Designing a minibinder against a bacterial Uma2 family endonuclease

The target was a bacterial Uma2 family endonuclease, possibly a single domain of it. Its site combined exposed strand edges, neighboring helices and several loops. All structures and outcomes here were computed, and no binding was measured.

Target sequence: MESFAIKFPDRLKLTDDEFYEFCRENEHVRMEKNSKGEVIIMAPTGGNTGRINKNILFELESWNRKTGLGETFDSSTGFALSNGATRSPDASWIAGKL

Starting binder, 87 residues: QVDIKDNPVVVFAEIDPDQEDIYKDYSEAISGKNGVVIAGGVIPEKVPPEVRELAELLIKALKDQGVEDWLIVIIFNKKKVKVRDLQ

The predicted pose of the binder on its target:
Amino acid sequence: MESFAIKFPDRLKLTDDEFYEFCRENEHVRMEKNSKGEVIIMAPTGGNTGRINKNILFELESWNRKTGLGETFDSSTGFALSNGATRSPDASWIAGKL
Amino acid sequence: QVDIKDNPVVVFAEIDPDQEDIYKDYSEAISGKNGVVIAGGVIPEKVPPEVRELAELLIKALKDQGVEDWLIVIIFNKKKVKVRDLQ
């Protein structure tokens, strides 16, 4: 998958909340933010990758339904990390309720 | 049994990550004892039993799909991440 980074001067770097608002205003664009504060513009997920992601998420959610231990999320969910990165993993699970 | 009532554990799967800094971002965010990044091989002993079961399931599923380049990220403290609806 091809992606490119948009760099910001230190004074203009987005906080986690500002990046989130930016994503909400541009819902048709797949974006992440790395720990350096760069915004990564990503191409749409291809068909083979989408099929694989669906199958992995299906296995994860199947396990989750049997155990009742948490909640699953797909690649549209972002996770703001403590180092300033916001990443959207292909599949995710959170113990307990959100 | 792991007590997850406080919602402490988060597990991510990255499939065919193609950005060089994805691994670095996760590794730095964990900062030592707050989690593990698994890129192959053995699941570390500090991973709790239920989470180990999930990680093993994910690794098997990835291998069954023919995926050779993946990351599984386990964060032991949910408060180290904020969940966002990006789309």
């Amino acid at each position: 998958m091809e992606s490119f980074a948009i760099k910001f001067p230190d004074r203009l770097k987005l906080t986690d909340d500002e990046f989130y608002e930016f994503c909400r205003e541009n819902e048709h664009v797949r974006m992440e933010k790395n720990s350096k504060g760069e915004v990564i513009i990503m191409a749409p997920t291809g068909g083979n990758t989408g099929r694989i992601n669906k199958n992995i998420l299906f296995e994860l959610e199947s396990w989750n339904r049997k155990t009742g231990l948490g909640e699953t999320f797909d690649s549209s969910t972002g996770f703001a990390l403590s180092n300033g990165a916001t990443r959207s993993p292909d599949a995710s699970w959170i113990a307990g309720k959100l | 049994q792991v007590d997850i009532k406080d919602n402490p554990v988060v597990v991510f799967a990255e499939i065919d990550p193609d950005q060089e800094d994805i691994y670095k971002d996760y590794s730095e965010a964990i900062s030592g004892k707050n989690g593990v990044v698994i890129a192959g091989g053995v699941i570390p002993e500090k991973v709790p039993p239920e989470v180990r079961e999930l990680a093993e399931l994910l690794i098997k599923a990835l291998k069954d799909q023919g995926v050779e380049d993946w990351l599984i990220v386990i964060i032991f403290n949910k408060k180290k991440v904020k969940v966002r609806d990006l789309q």

Initially, the binder's first strand paired with target residues D90 to A95, and its fourth strand ran beside target G78 to A80. Its first helix lay near target R87, and its second covered the target helix bearing I56 and W63. Each round modified the baseline, the best design so far.

Round 1 replaced I with V at position 22 and L with I at position 54, leaving the modelled interaction essentially unchanged. Binder residue 22 only grazed target R87 either way. Binder I54 lost target L60 but kept W63 and W93, suggesting some freedom in hydrophobic shape. Neither replacement was kept.

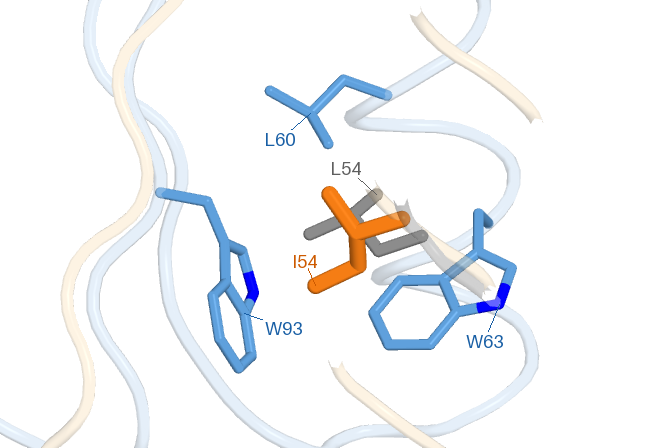
L to I at position 54 near target L60, W63 and W93, with the old side chain gray, the new one orange and target residues blue. These views use one predicted model apiece and draw its polar contacts as dashes; the text counts only contacts that most of the models share.

Round 2, Y to R at position 26 and R to W at position 84, was predicted to destabilize the complex greatly. Binder R26 formed a salt bridge with target E32, but left L81 and brought positive charge near R87. Binder W84 packed against target D16, Y20 and A80 without the former salt bridge to D17. Either change could have been costly, and both were dropped.

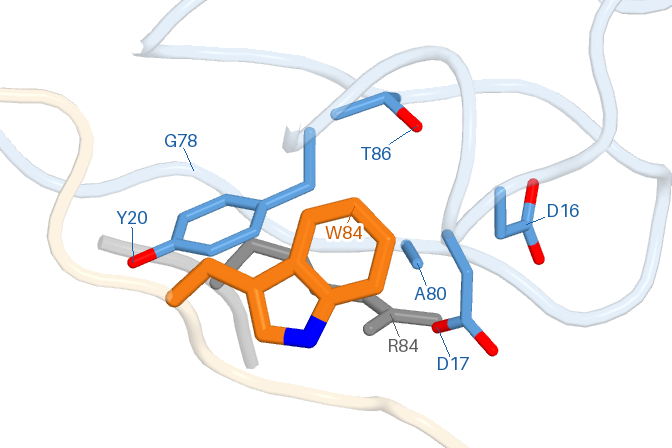
R to W at position 84, with target D16, D17, Y20, G78 and A80.

In round 3, V to L at position 10 and K to R at position 24 made the modelled interaction stronger. Binder V10 had rested against target I94, whereas L10 formed backbone hydrogen bonds with W93, previously the partner of binder V11. The strand pairing had shifted by one residue, perhaps to a better fit. Binder R24 approached the similarly charged target K36, offering no obvious benefit. This pair became the baseline.

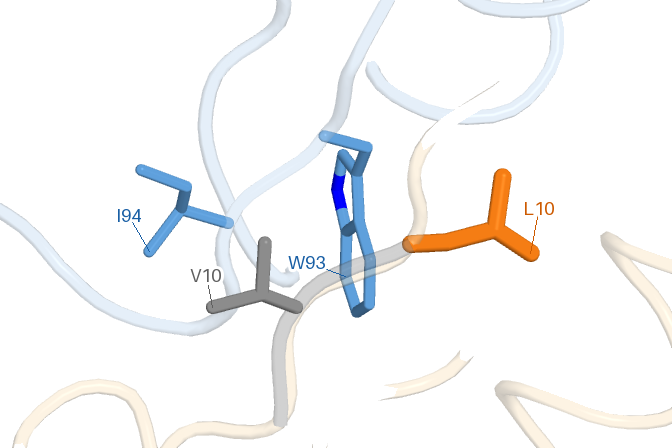
V to L at position 10, with target W93 and I94.

Round 4 introduced D to S at position 25 and L to F at position 62, and the modelled interaction weakened. Binder D25 had hydrogen-bonded to target S35 and formed a salt bridge with R87. Neutral serine lost the S35 bonds and could only hydrogen-bond to R87, a plausible cost. Binder F62 still touched target I56, but binder L58 lost target L60. The baseline stood.

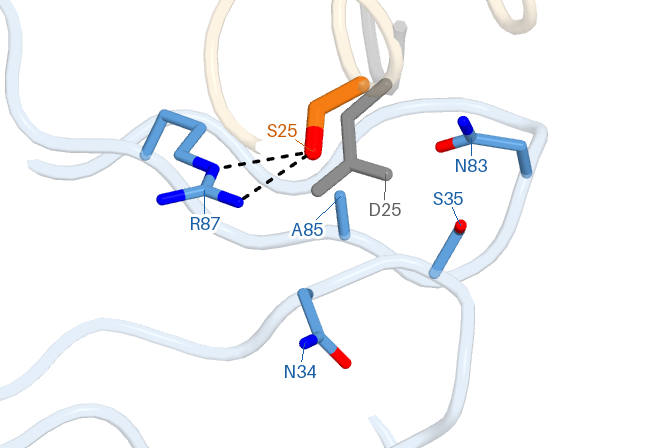
D to S at position 25, with target N34, S35, N83 and R87.

With R to H at position 24 and Y to E at position 26, round 5 gave a much weaker modelled interaction and was discarded. Binder H24 made no lasting contact. Binder E26 gained a salt bridge to target R87, but both it and binder A29 lost contact with target L81. Charge pairing apparently could not substitute for tyrosine's broad packing surface.

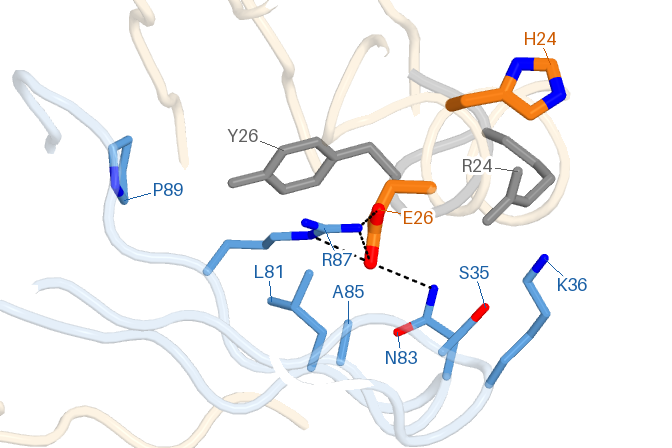
Y to E at position 26 and R to H at position 24, with target K36, L81 and R87.

Round 6 tried L to M at position 10 and V to E at position 11, which were predicted to destabilize the complex severely. Binder M10 lost the backbone pairing with target W93, and binder E11 lost valine's packing against target F79 and P89. A charge facing that nonpolar patch may have displaced the strand, and binder I75 now paired with target W93 instead. Neither replacement survived.

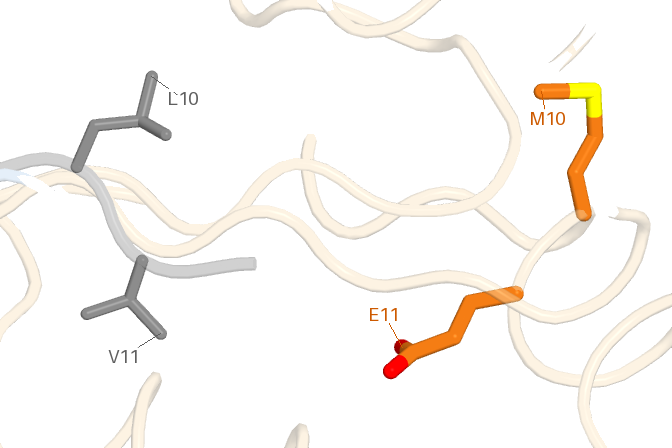
V to E at position 11 and L to M at position 10, with the old binder overlaid on the new pose and no target residue near enough to draw.

The modelled interaction held about level in round 7, after E to R at position 14 and R to K at position 84. Binder R14 removed a like-charge pairing with target D90 and reached T49 and I52. Binder K84 reproduced arginine's contacts, including the salt bridge to target D17, so either positive residue seemed suitable. The baseline was retained.

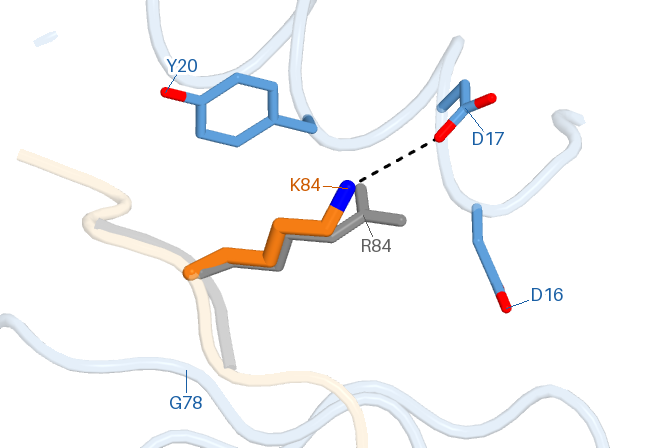
R to K at position 84, with target D17, Y20 and G78.

Round 8 combined P to V at position 8, K to S at position 82 and L to F at position 86, and was predicted to destabilize the complex. Binder V8 lost proline's backbone pairing with target A95, and the strand's register slipped. Binder S82 preserved the pairing with target A80, while binder F86 added packing against target F19 and T86. The slippage may have outweighed that gain, and the set was dropped.

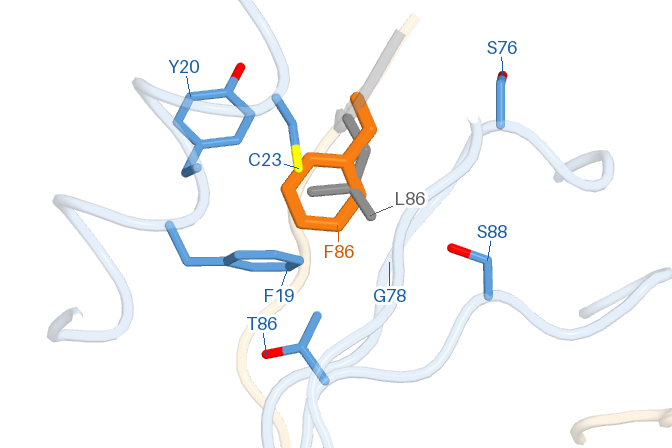
L to F at position 86, with target F19, Y20, C23 and T86.

In round 9, A to G at position 13 and L to K at position 57 weakened the modelled interaction sharply. Binder A13 had touched target P89, and binder L57 had lain against target E59 and W63. Neither new residue held a contact. Glycine may have loosened the strand, while lysine gave up hydrophobic packing without pairing with target E59. Both were set aside.

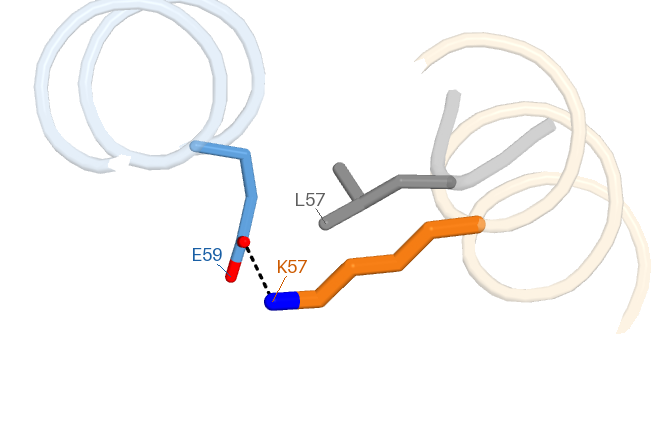
L to K at position 57 near target E59, with the old binder overlaid on the new pose.

Round 10 brought F to R at position 12, E to Q at position 14 and D to E at position 25, with a large predicted destabilization. Binder R12 formed a salt bridge with target E32, abandoning packing on I56 and backbone pairing with D90 and A91. Binder Q14 lost its hydrogen bond to target D90, whereas binder E25 retained most of aspartate's contacts. The disrupted strand seemed the likelier cause, and the baseline remained.

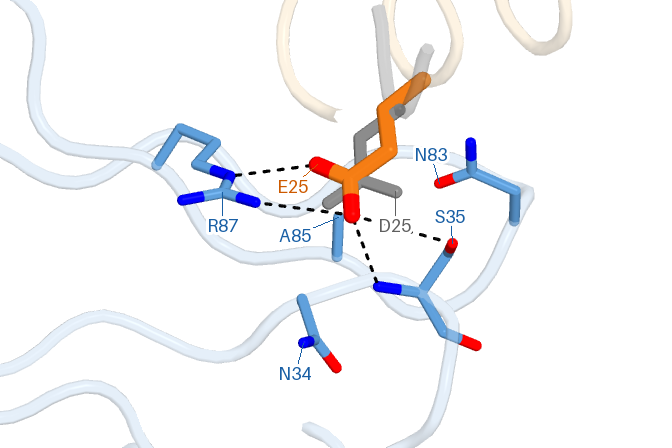
D to E at position 25, with target N34, S35, N83 and R87.

For round 11, the replacements were N to D at position 7 and L to K at position 62, and the modelled interaction became weaker. Binder D7 lost the hydrogen bond to the backbone of target A95, perhaps because aspartate lacks asparagine's side-chain donor. Binder K62 still touched target I56, but placed a charge by a hydrophobic residue. Neither was carried forward.

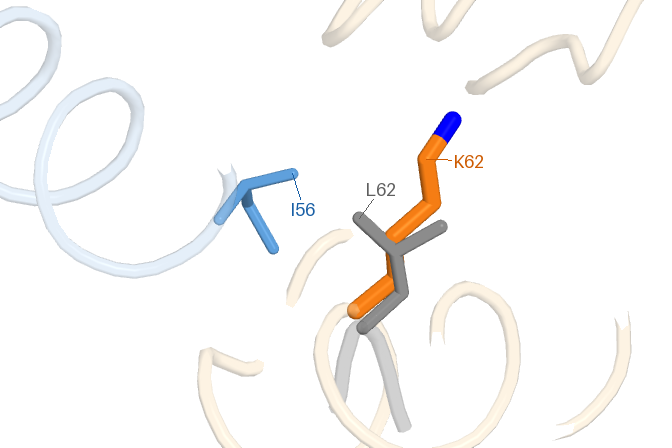
L to K at position 62, with target I56.

Round 12, F to Q at position 12 and R to A at position 24, was predicted to destabilize the complex substantially and was discarded. Binder A24 merely lost the proximity to target K36. Binder Q12 touched target P89 but, like arginine earlier, lost I56 and the pairing with D90 and A91. A polar side chain here seemed to unsettle the strand.

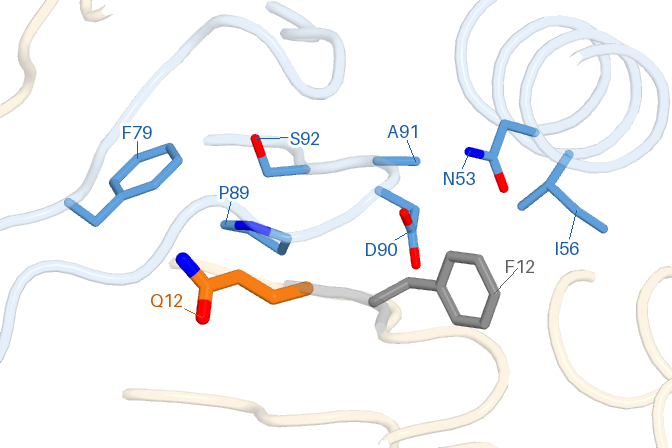
F to Q at position 12, with target I56, P89, D90 and A91.

A far weaker modelled interaction followed in round 13, from I to N at position 22, Y to V at position 26 and L to F at position 86. Binder N22 traded packing on target R87 for a backbone hydrogen bond, and binder F86 again reached target T86. Binder V26 touched target L81 but no longer R87, suggesting that tyrosine's value lay in spanning both. The baseline stayed.

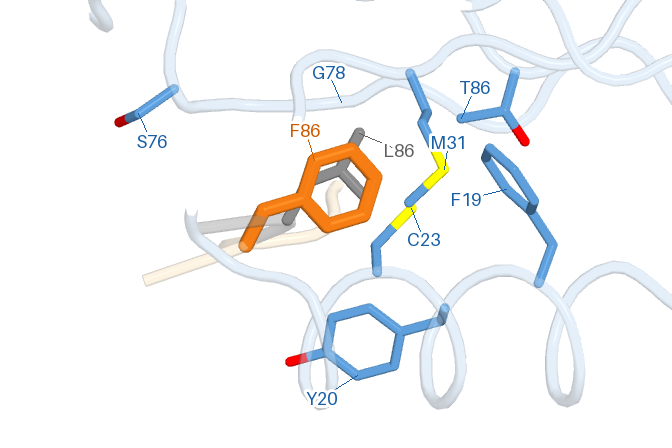
L to F at position 86, with target Y20, C23, G78 and T86.

Round 14 changed N to L at position 7, K to Y at position 78 and R to S at position 84, weakening the modelled interaction. Binder L7 exchanged the hydrogen bond to target A95 for packing on I94, while binder residue 78 moved from target I94 and K97 to L81 and S82. Binder S84 lost the salt bridge to target D17, which binder K82 took over, leaving the cause unclear. None was kept.

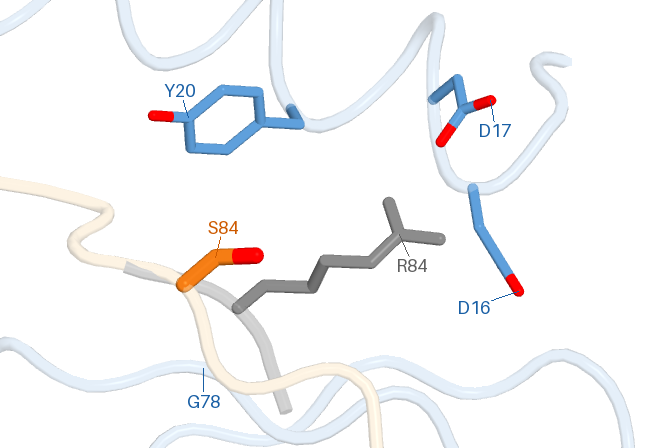
R to S at position 84, with target D17, Y20 and G78.

In round 15, V to L at position 9 and D to Y at position 16 were predicted to destabilize the complex. Binder L9 paired with the backbone of target A95 instead of packing against F79 and I94, suggesting that the strand had slipped again. Binder Y16 only brushed target I52, where aspartate had made no lasting contact. Both were dropped.

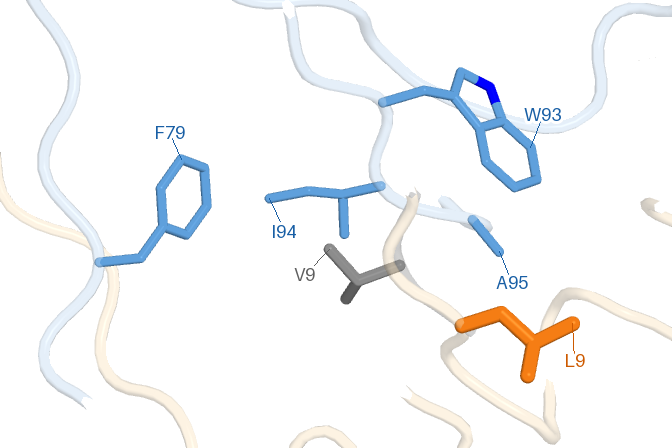
V to L at position 9, with target F79, W93, I94 and A95.

Round 16 made three replacements, F to L at position 12, A to Q at position 13 and Q to N at position 65, and was predicted to stabilize the complex. Binder L12 lost packing on target I56 yet preserved the pairing with D90 and A91, so a hydrophobic residue seemed sufficient without a ring. Binder Q13 kept target P89 and added a hydrogen bond to E32, while binder N65 still hydrogen-bonded to target N55. The new bond may have helped, though no replacement was tested alone. All three entered the baseline.

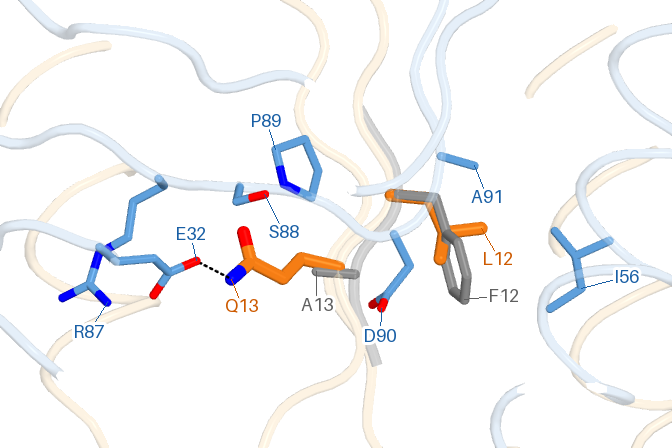
F to L at position 12 and A to Q at position 13, with target E32, I56, P89, D90 and A91.

After D to H at position 25 and E to Q at position 53, round 17 yielded a weaker modelled interaction. Binder Q53 preserved the hydrogen bond to target W63. Binder H25 lost the salt bridge to target R87 and the bond to the S35 backbone, again suggesting a preference for negative charge. The baseline was unchanged.

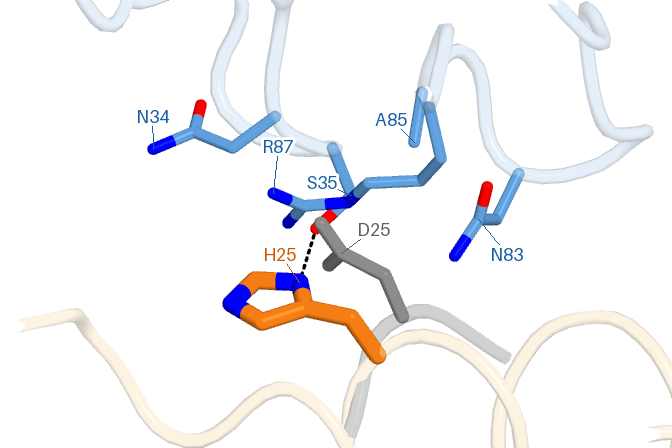
D to H at position 25, with target N34, S35, N83 and R87.

The best design came from round 16 and carried L10, L12, Q13, R24 and N65. Its interface was confidently modelled and predicted to be stronger than the starting one.

Final sequence: QVDIKDNPVLVLQEIDPDQEDIYRDYSEAISGKNGVVIAGGVIPEKVPPEVRELAELLIKALKDNGVEDWLIVIIFNKKKVKVRDLQ

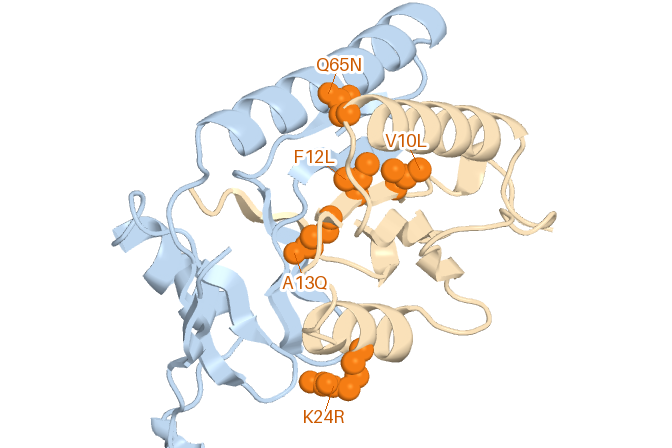
The final complex, with the target pale blue, the binder pale orange and side chains differing from the start as orange spheres.

Because replacements came in groups, individual preferences remained inferences. Above all, the predictions favored a binder strand held in register against target D90 to A95, with P8, L10 and hydrophobic residue 12 supplying backbone pairing, V9 and V11 covering target F79, and Q13 reaching target E32.

Elsewhere they favored binder D25 against target S35 and R87, tyrosine at binder 26 spanning target L81 and R87, and a positive residue at binder 84 facing target D17. Leucine or isoleucine at binder 54, with leucines at 57 and 62, suited the target's hydrophobic helix face. They disfavored charge at binder 11, 26, 57 or 62, polar residues at 12, glycine at 13, and extra contacts gained at the expense of strand pairing.